The target is an HMA (heavy-metal-associated) domain-containing protein from Microcystis, possibly just one domain of it. The site spans a helix face, neighbouring strands and their connecting loops, and the binder is an antibody Fv. Every structure and binding effect here is inferred by computation, not observed.

Target sequence: MLVFSYKVTEVTTMTITLKVPSIACEGCANTITKAINNQQPAAQISVDVANKIVTVETTASRAEIAQWISEVGHTVESGSES

Starting design: VH: QVQLVQSGAEVKKPGSSVKVSCKASGGTSIYYAISWVRQAPGQGLEWMGWINRIVEVPNYAQKFQGRVIITADESSNTAYMELNSLKSEDTAVYYCAKSIDESTPGTIIIRPDAFDIWGQGTMVTVSS VL: DIVLTQTPLSLPVSLGDQASISCRSSQSVVDSFGETRQHWYLQKPGQSPKLLIYKISNRASGVPDRFSGSGSGTDFTLKISRVEAEDLGVYFCSQIGLLGRITFGAGTKLELK

Numbering runs sequentially along each chain. Binder residues are marked VH or VL, and unmarked residues belong to the target. Each variant is made from the baseline, the best design so far, and its changes are kept only if it becomes the new baseline.

Problem: Compare the variant changing VL serine 32 to glutamate with the baseline: which is predicted to bind more tightly?

Solution: Neither; they look equivalent in the prediction. In CDR-L1, VL Ser32 hydrogen-bonds to Thr15 and Glu57. Glutamate loses those bonds, rests against Thr55 and brings its negative charge near Glu57. Meanwhile VH Val55 gains a backbone hydrogen bond to Lys34, which may compensate.

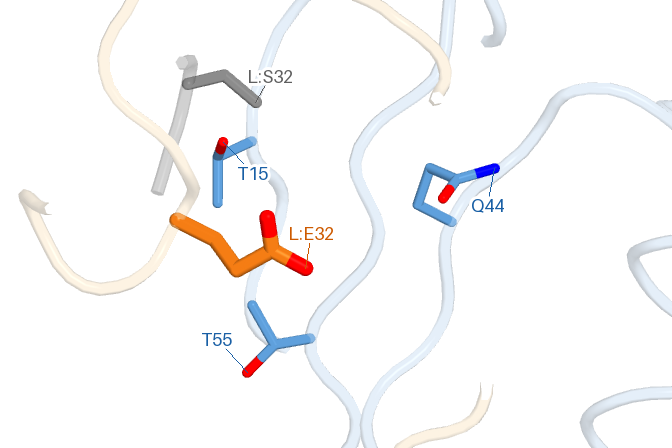
VL serine 32 to glutamate near Thr15, Gln44 and Thr55, with the old binder overlaid on the new pose (old side chain gray, new orange, target blue). Here and below, any dashes link polar atoms that lie close in one sampled model; the text follows the consensus of the predictions, so the two can differ.

Problem: Is changing VH proline 105 to lysine predicted to leave the target bound more firmly?

Solution: Yes, more firmly by prediction, and this becomes the baseline. The CDR-H3 proline only grazes Glu26, and lysine makes no lasting contact, so direct contacts do not explain the gain. A freer loop or longer-range attraction to Glu26 might.

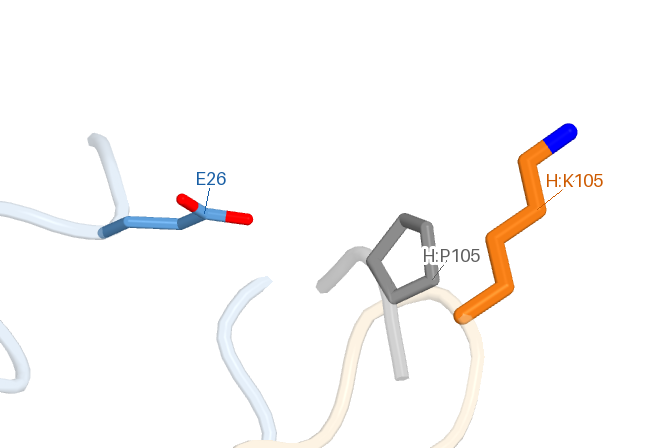
VH proline 105 to lysine, with Glu26.

Problem: Do VH threonine 107 to isoleucine and VL serine 32 to asparagine together reduce the predicted hold on the target?

Solution: Yes, the predicted hold is reduced. VH Thr107 skims the Ser46 to Asp48 strand, while isoleucine presses a nonpolar group against charged Asp48. VL Asn32 keeps its backbone bonds but trades serine's side-chain bonds to Thr15 and Glu57 for one to the Thr13 backbone. Either change could be responsible.

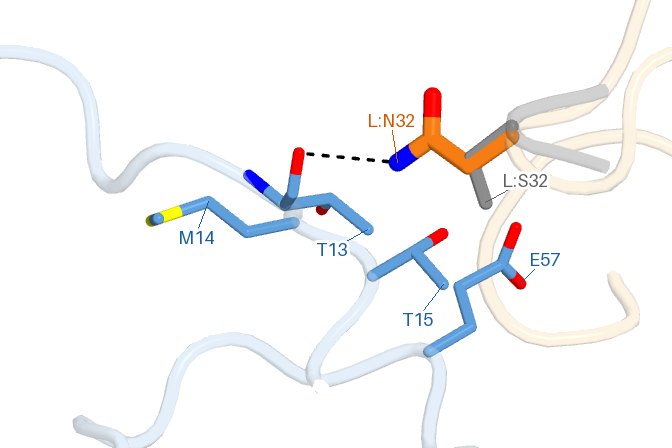
VL serine 32 to asparagine, with Thr13, Thr15 and Glu57.

Problem: Which is predicted to bind more tightly, the baseline or a variant changing VL leucine 98 to arginine and VL leucine 99 to phenylalanine?

Solution: The baseline is. In CDR-L3, VL Arg98 shifts contact from Thr13 to Val11. VL Phe99 keeps leucine's contacts, including Thr13, Ala42 and Glu57, and adds Thr59. However, VL Ser32 loses a side-chain bond to Thr15 and a backbone bond to Glu57, so the added bulk may disturb its neighbours.

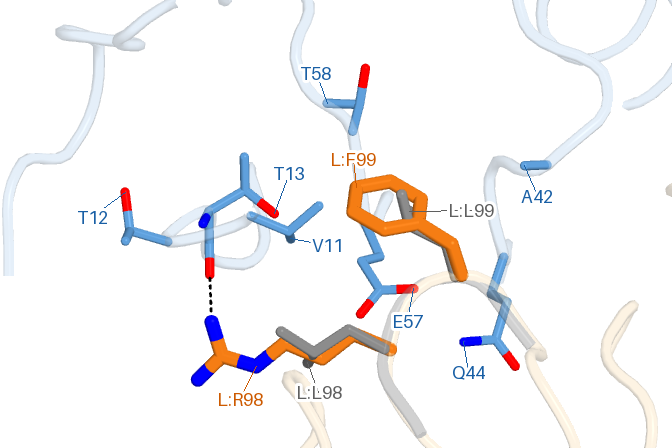
VL leucine 98 to arginine and VL leucine 99 to phenylalanine, with Val11, Thr13, Ala42 and Glu57.

Problem: Are VH asparagine 59 to tyrosine and VH glycine 106 to arginine expected to leave the target bound more firmly?

Solution: No, the prediction is far less firm. VH Tyr59 still meets Pro41 and Ala42, and VH Arg106 keeps the backbone bond with Val49. Neither larger side chain finds a new partner, and VH Ile109 loses Ser46. Crowding is plausible, but the contacts do not explain so large a drop.

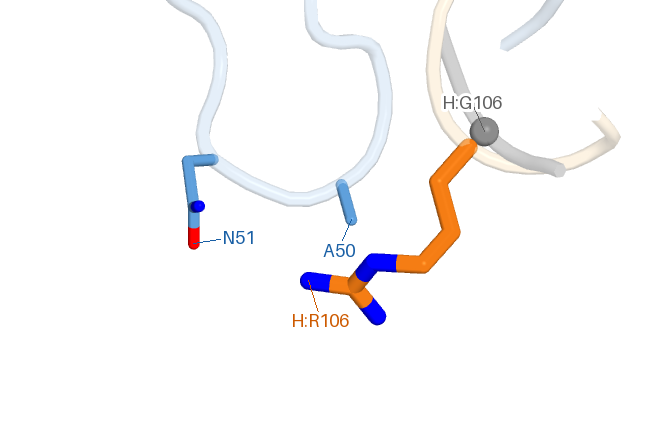
VH glycine 106 to arginine, with Ala50 and Asn51.

Problem: Does changing VH glycine 106 to threonine reduce the predicted hold?

Solution: Yes, the modelled hold is reduced. Threonine preserves the backbone bond with Val49 and adds contact with Ala50, but VH Ile109 again leaves Ser46. In this baseline, replacing flexible glycine may shift how CDR-H3 lies along the strand.

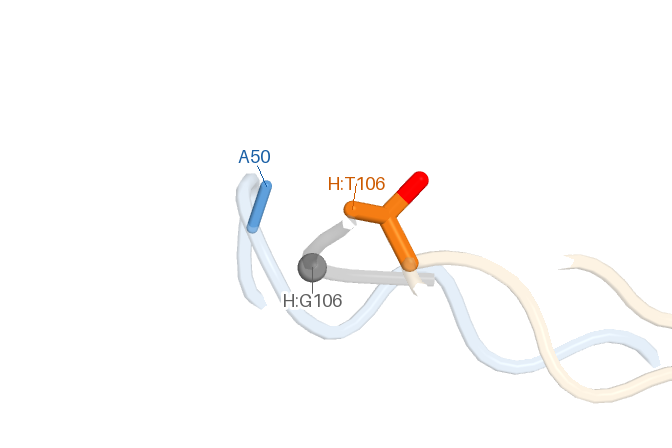
VH glycine 106 to threonine, with Ala50.

Problem: Compare the variant changing VH valine 55 to threonine and VH valine 57 to isoleucine with the baseline: which is predicted to bind more tightly?

Solution: The variant is, and both changes carry forward. These CDR-H2 residues face the helix. VH Thr55 keeps Thr33 and Lys34 but releases Asn30, while VH Ile57 keeps Asn37 and exchanges Pro41 for Lys34 and Asn38. A hydroxyl may suit this polar face, and the longer isoleucine may cover it better, though their effects cannot be separated.

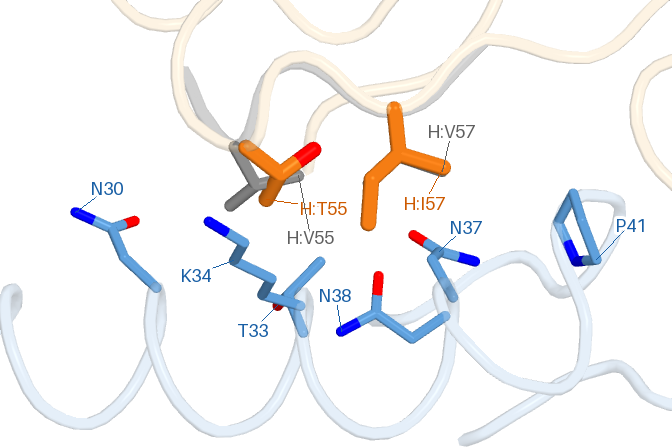
VH valine 55 to threonine and VH valine 57 to isoleucine, with Thr33, Lys34, Asn37 and Asn38.

Problem: Are VH proline 112 to glutamine and VL leucine 98 to proline predicted to leave the target bound more firmly?

Solution: No, much less firmly in the model. VH Gln112 gains a backbone bond to Gln44, which proline scarcely reaches, but VL Pro98 largely gives up leucine's contact with Thr13. VH Ile57 also loses Lys34, and VH Ile109 loses Ser46. Removing one proline and adding another could reshape both CDR3 loops.

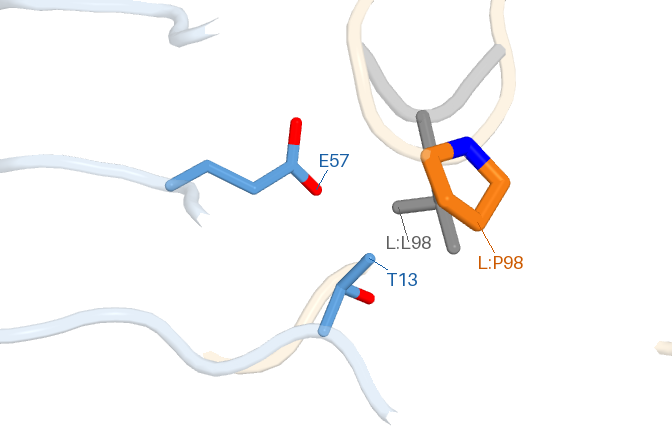
VL leucine 98 to proline, with Thr13 and Glu57.

Problem: Do VH tyrosine 31 to isoleucine and VH glycine 106 to threonine together reduce the predicted hold?

Solution: No, the predicted hold becomes firmer, and both enter the baseline. In CDR-H1, VH Ile31 gives up tyrosine's hydrogen bond to Glu26 and makes no steady contact. VH Thr106 keeps the Val49 bond and adds Ala50, this time without VH Ile109 losing Ser46. Since this threonine hurt earlier, its value probably depends on VH Ile31 or the altered CDR-H2.

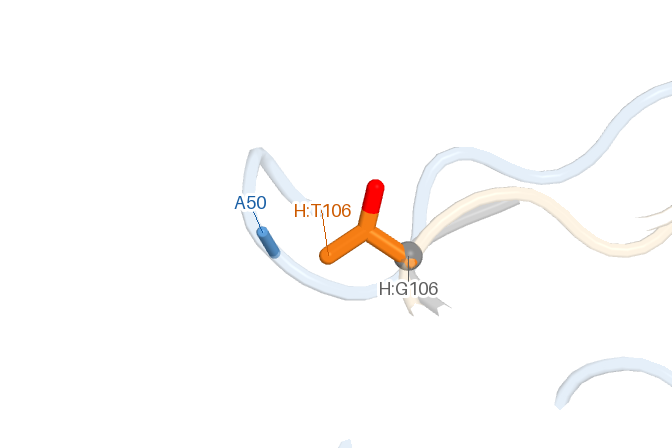
VH glycine 106 to threonine, with Ala50.

Problem: Which is predicted to bind more tightly, the baseline or a variant changing VH asparagine 52 to leucine and VH threonine 55 to serine?

Solution: The baseline is, by a wide margin. VH residue 52 stays peripheral, brushing Asn37 instead of Thr33. VH Ser55 hydrogen-bonds to Asn37 but abandons Thr33 and Lys34, and VH Ile57 also loses Lys34. Threonine's methyl group may help seat the loop, although the leucine could equally be at fault.

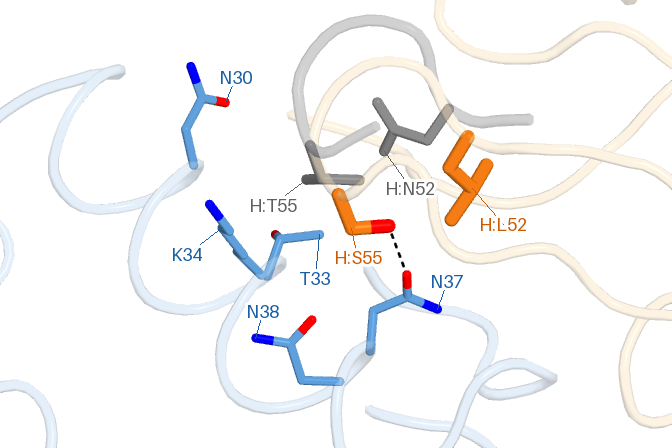
VH asparagine 52 to leucine and VH threonine 55 to serine, with Thr33, Lys34 and Asn37.

Problem: Is changing VL glycine 97 to alanine expected to leave the target bound more firmly?

Solution: No, far less firmly by prediction, and the variant cannot be reliably placed on the target. Glycine has only a glancing contact with Glu57, so its role is probably structural: CDR-L3 may need its backbone freedom or lack room for a methyl group.

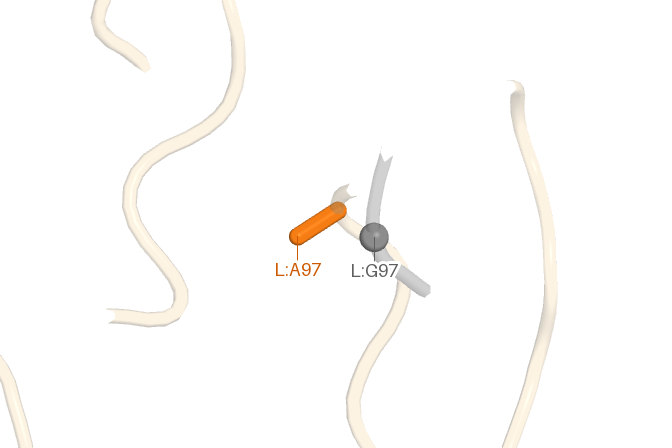
VL glycine 97 to alanine, with no target residue near enough to draw.

Problem: Do VH isoleucine 57 to leucine and VL leucine 99 to proline together reduce the predicted hold?

Solution: Yes, the predicted hold falls sharply, and no dependable complex emerges. In the baseline, VH Ile57 lies along the helix and VL Leu99 makes a backbone bond to Glu57. Proline has no backbone NH to donate, which makes it a suspect, but neither change is isolated.

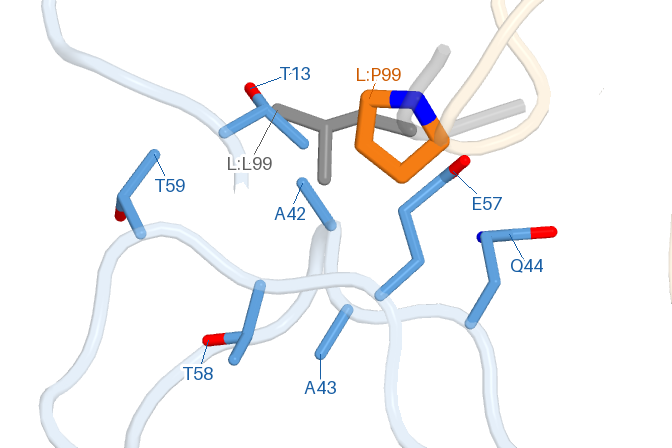
VL leucine 99 to proline, overlaid on the earlier pose, with Thr13, Ala42 and Glu57.

Problem: Compare the variant changing VH asparagine 59 to aspartate with the baseline: which is predicted to bind more tightly?

Solution: Neither; the predictions are about level. The similarly shaped aspartate sits against Pro41 and Ala42 just as asparagine does, suggesting that size matters more than charge beside this uncharged loop.

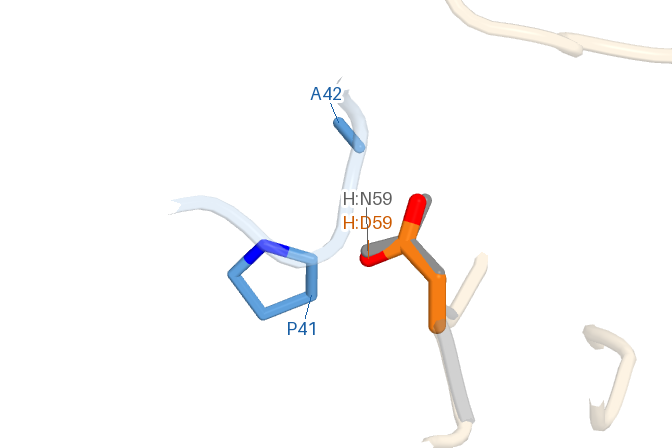
VH asparagine 59 to aspartate, with Pro41 and Ala42.

Problem: Are VH threonine 106 to leucine and VL glycine 100 to arginine predicted to leave the target bound more firmly?

Solution: No, the prediction is much weaker and the binding position uncertain. In the baseline, VH Thr106 nestles against Ala50, and VL Gly100 just skirts Gln44 and Glu57. Either larger replacement might crowd its spot.

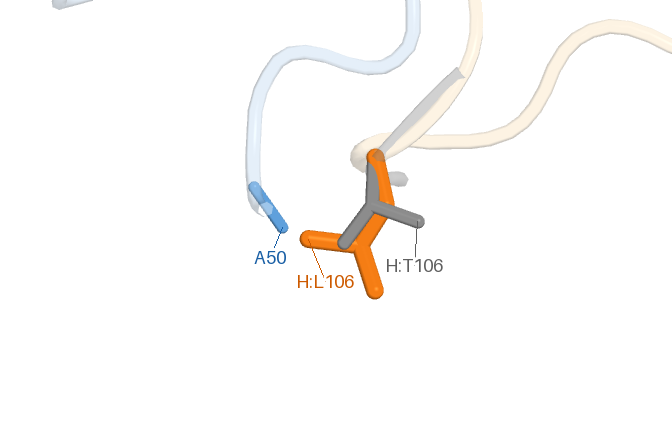
VH threonine 106 to leucine, with Ala50.

Problem: Does changing VL leucine 99 to arginine reduce the predicted hold?

Solution: Yes, the predicted hold drops greatly, with no trustworthy placement. Leucine fits among Thr13, Ala42 and Glu57. Although Glu57 offers an opposite charge, this spot appears to need a compact nonpolar side chain.

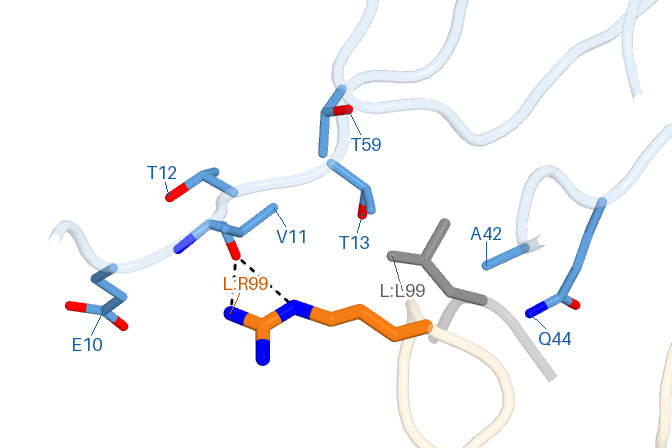
VL leucine 99 to arginine, with Glu10, Thr13, Ala42 and Gln44.

Problem: Which is predicted to bind more tightly, the baseline or a variant changing VH asparagine 59 to glycine and VL leucine 98 to tyrosine?

Solution: The baseline is, by far, and the variant's position is unresolved. Glycine removes the side chain that meets Pro41 and Ala42, while tyrosine puts a rigid ring where leucine touches Thr13 and Glu57. Either could unsettle the interface.

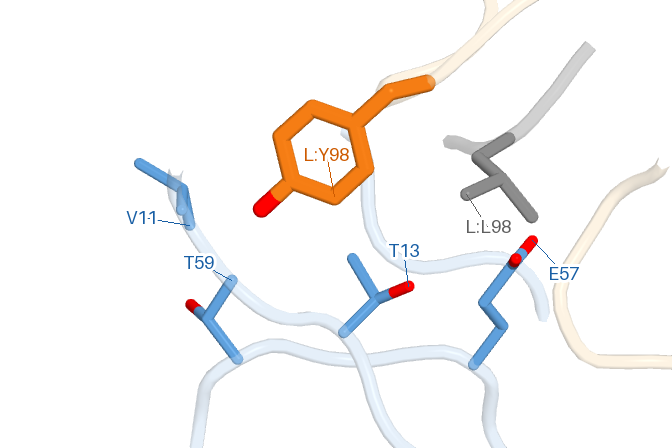
VL leucine 98 to tyrosine, with Val11, Thr13 and Glu57.

Problem: Is changing VL leucine 98 to arginine expected to leave the target bound more firmly?

Solution: No, about as firmly in the prediction. Arginine only brushes Val11, Thr13 and Glu57, so leucine's closer contact seems dispensable. This hints that VL Phe99 caused the earlier paired loss, although that baseline differed.

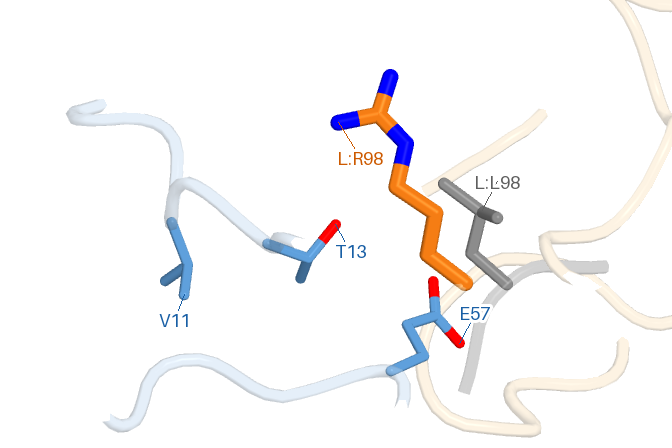
VL leucine 98 to arginine, with Val11, Thr13 and Glu57.

Problem: Does changing VH isoleucine 54 to leucine reduce the predicted hold?

Solution: Yes, the computed hold is reduced. Both side chains touch Asn30, and the only loss is VL Ser32's packing against Thr15, so the contacts explain little. Isoleucine's branch near the backbone may better support CDR-H2.

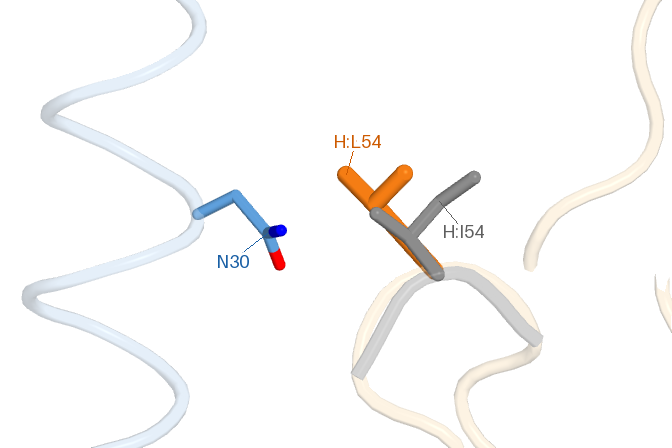
VH isoleucine 54 to leucine, with Asn30.

The best design carries VH Ile31, VH Thr55, VH Ile57, VH Lys105 and VH Thr106, with VL unchanged. It is predicted to bind far better than the start, with a confidently modelled interface.

Final design: VH: QVQLVQSGAEVKKPGSSVKVSCKASGGTSIIYAISWVRQAPGQGLEWMGWINRITEIPNYAQKFQGRVIITADESSNTAYMELNSLKSEDTAVYYCAKSIDESTKTTIIIRPDAFDIWGQGTMVTVSS VL: DIVLTQTPLSLPVSLGDQASISCRSSQSVVDSFGETRQHWYLQKPGQSPKLLIYKISNRASGVPDRFSGSGSGTDFTLKISRVEAEDLGVYFCSQIGLLGRITFGAGTKLELK

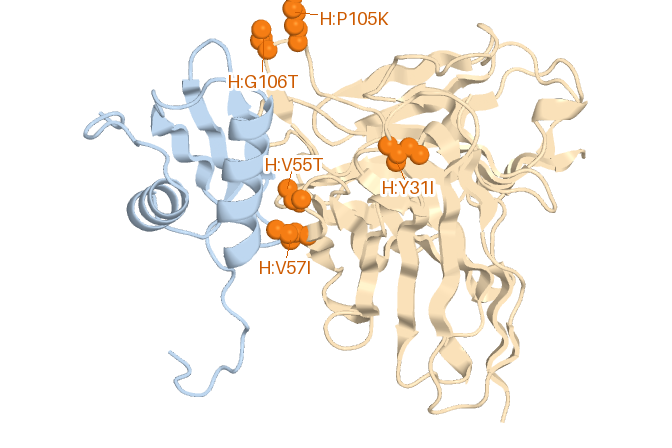
The final complex, target pale blue and binder pale orange, with side chains that differ from the start as orange spheres.

Along the helix from Asn30 to Asn38, the predictions favor side chains branched near the backbone: VH Ile54, VH Thr55 and VH Ile57. Asparagine or aspartate at VH 59 suits Pro41 and Ala42. CDR-H3 follows the target's strand, with VH Thr106 and VH Ile108 bonding backbone to backbone with Val49 and Val47, and VH Ile109 covering Ser46. Lysine is favored over proline at VH 105, while VH Thr106 is favored only alongside the other retained changes.

In VL, the predictions favor nonpolar leucine at 99, against Thr13, Ala42 and Glu57, and glycine at 97. VL Ser32 supplies hydrogen bonds and VL Phe33 covers the strands, though glutamate at VL 32 and arginine at VL 98 are tolerated. The clearest changes to avoid are arginine at VL 99, alanine at VL 97 and leucine at VH 54. Bulky residues at VH 106 and prolines in CDR-L3 also look unfavorable, but appear only in paired changes.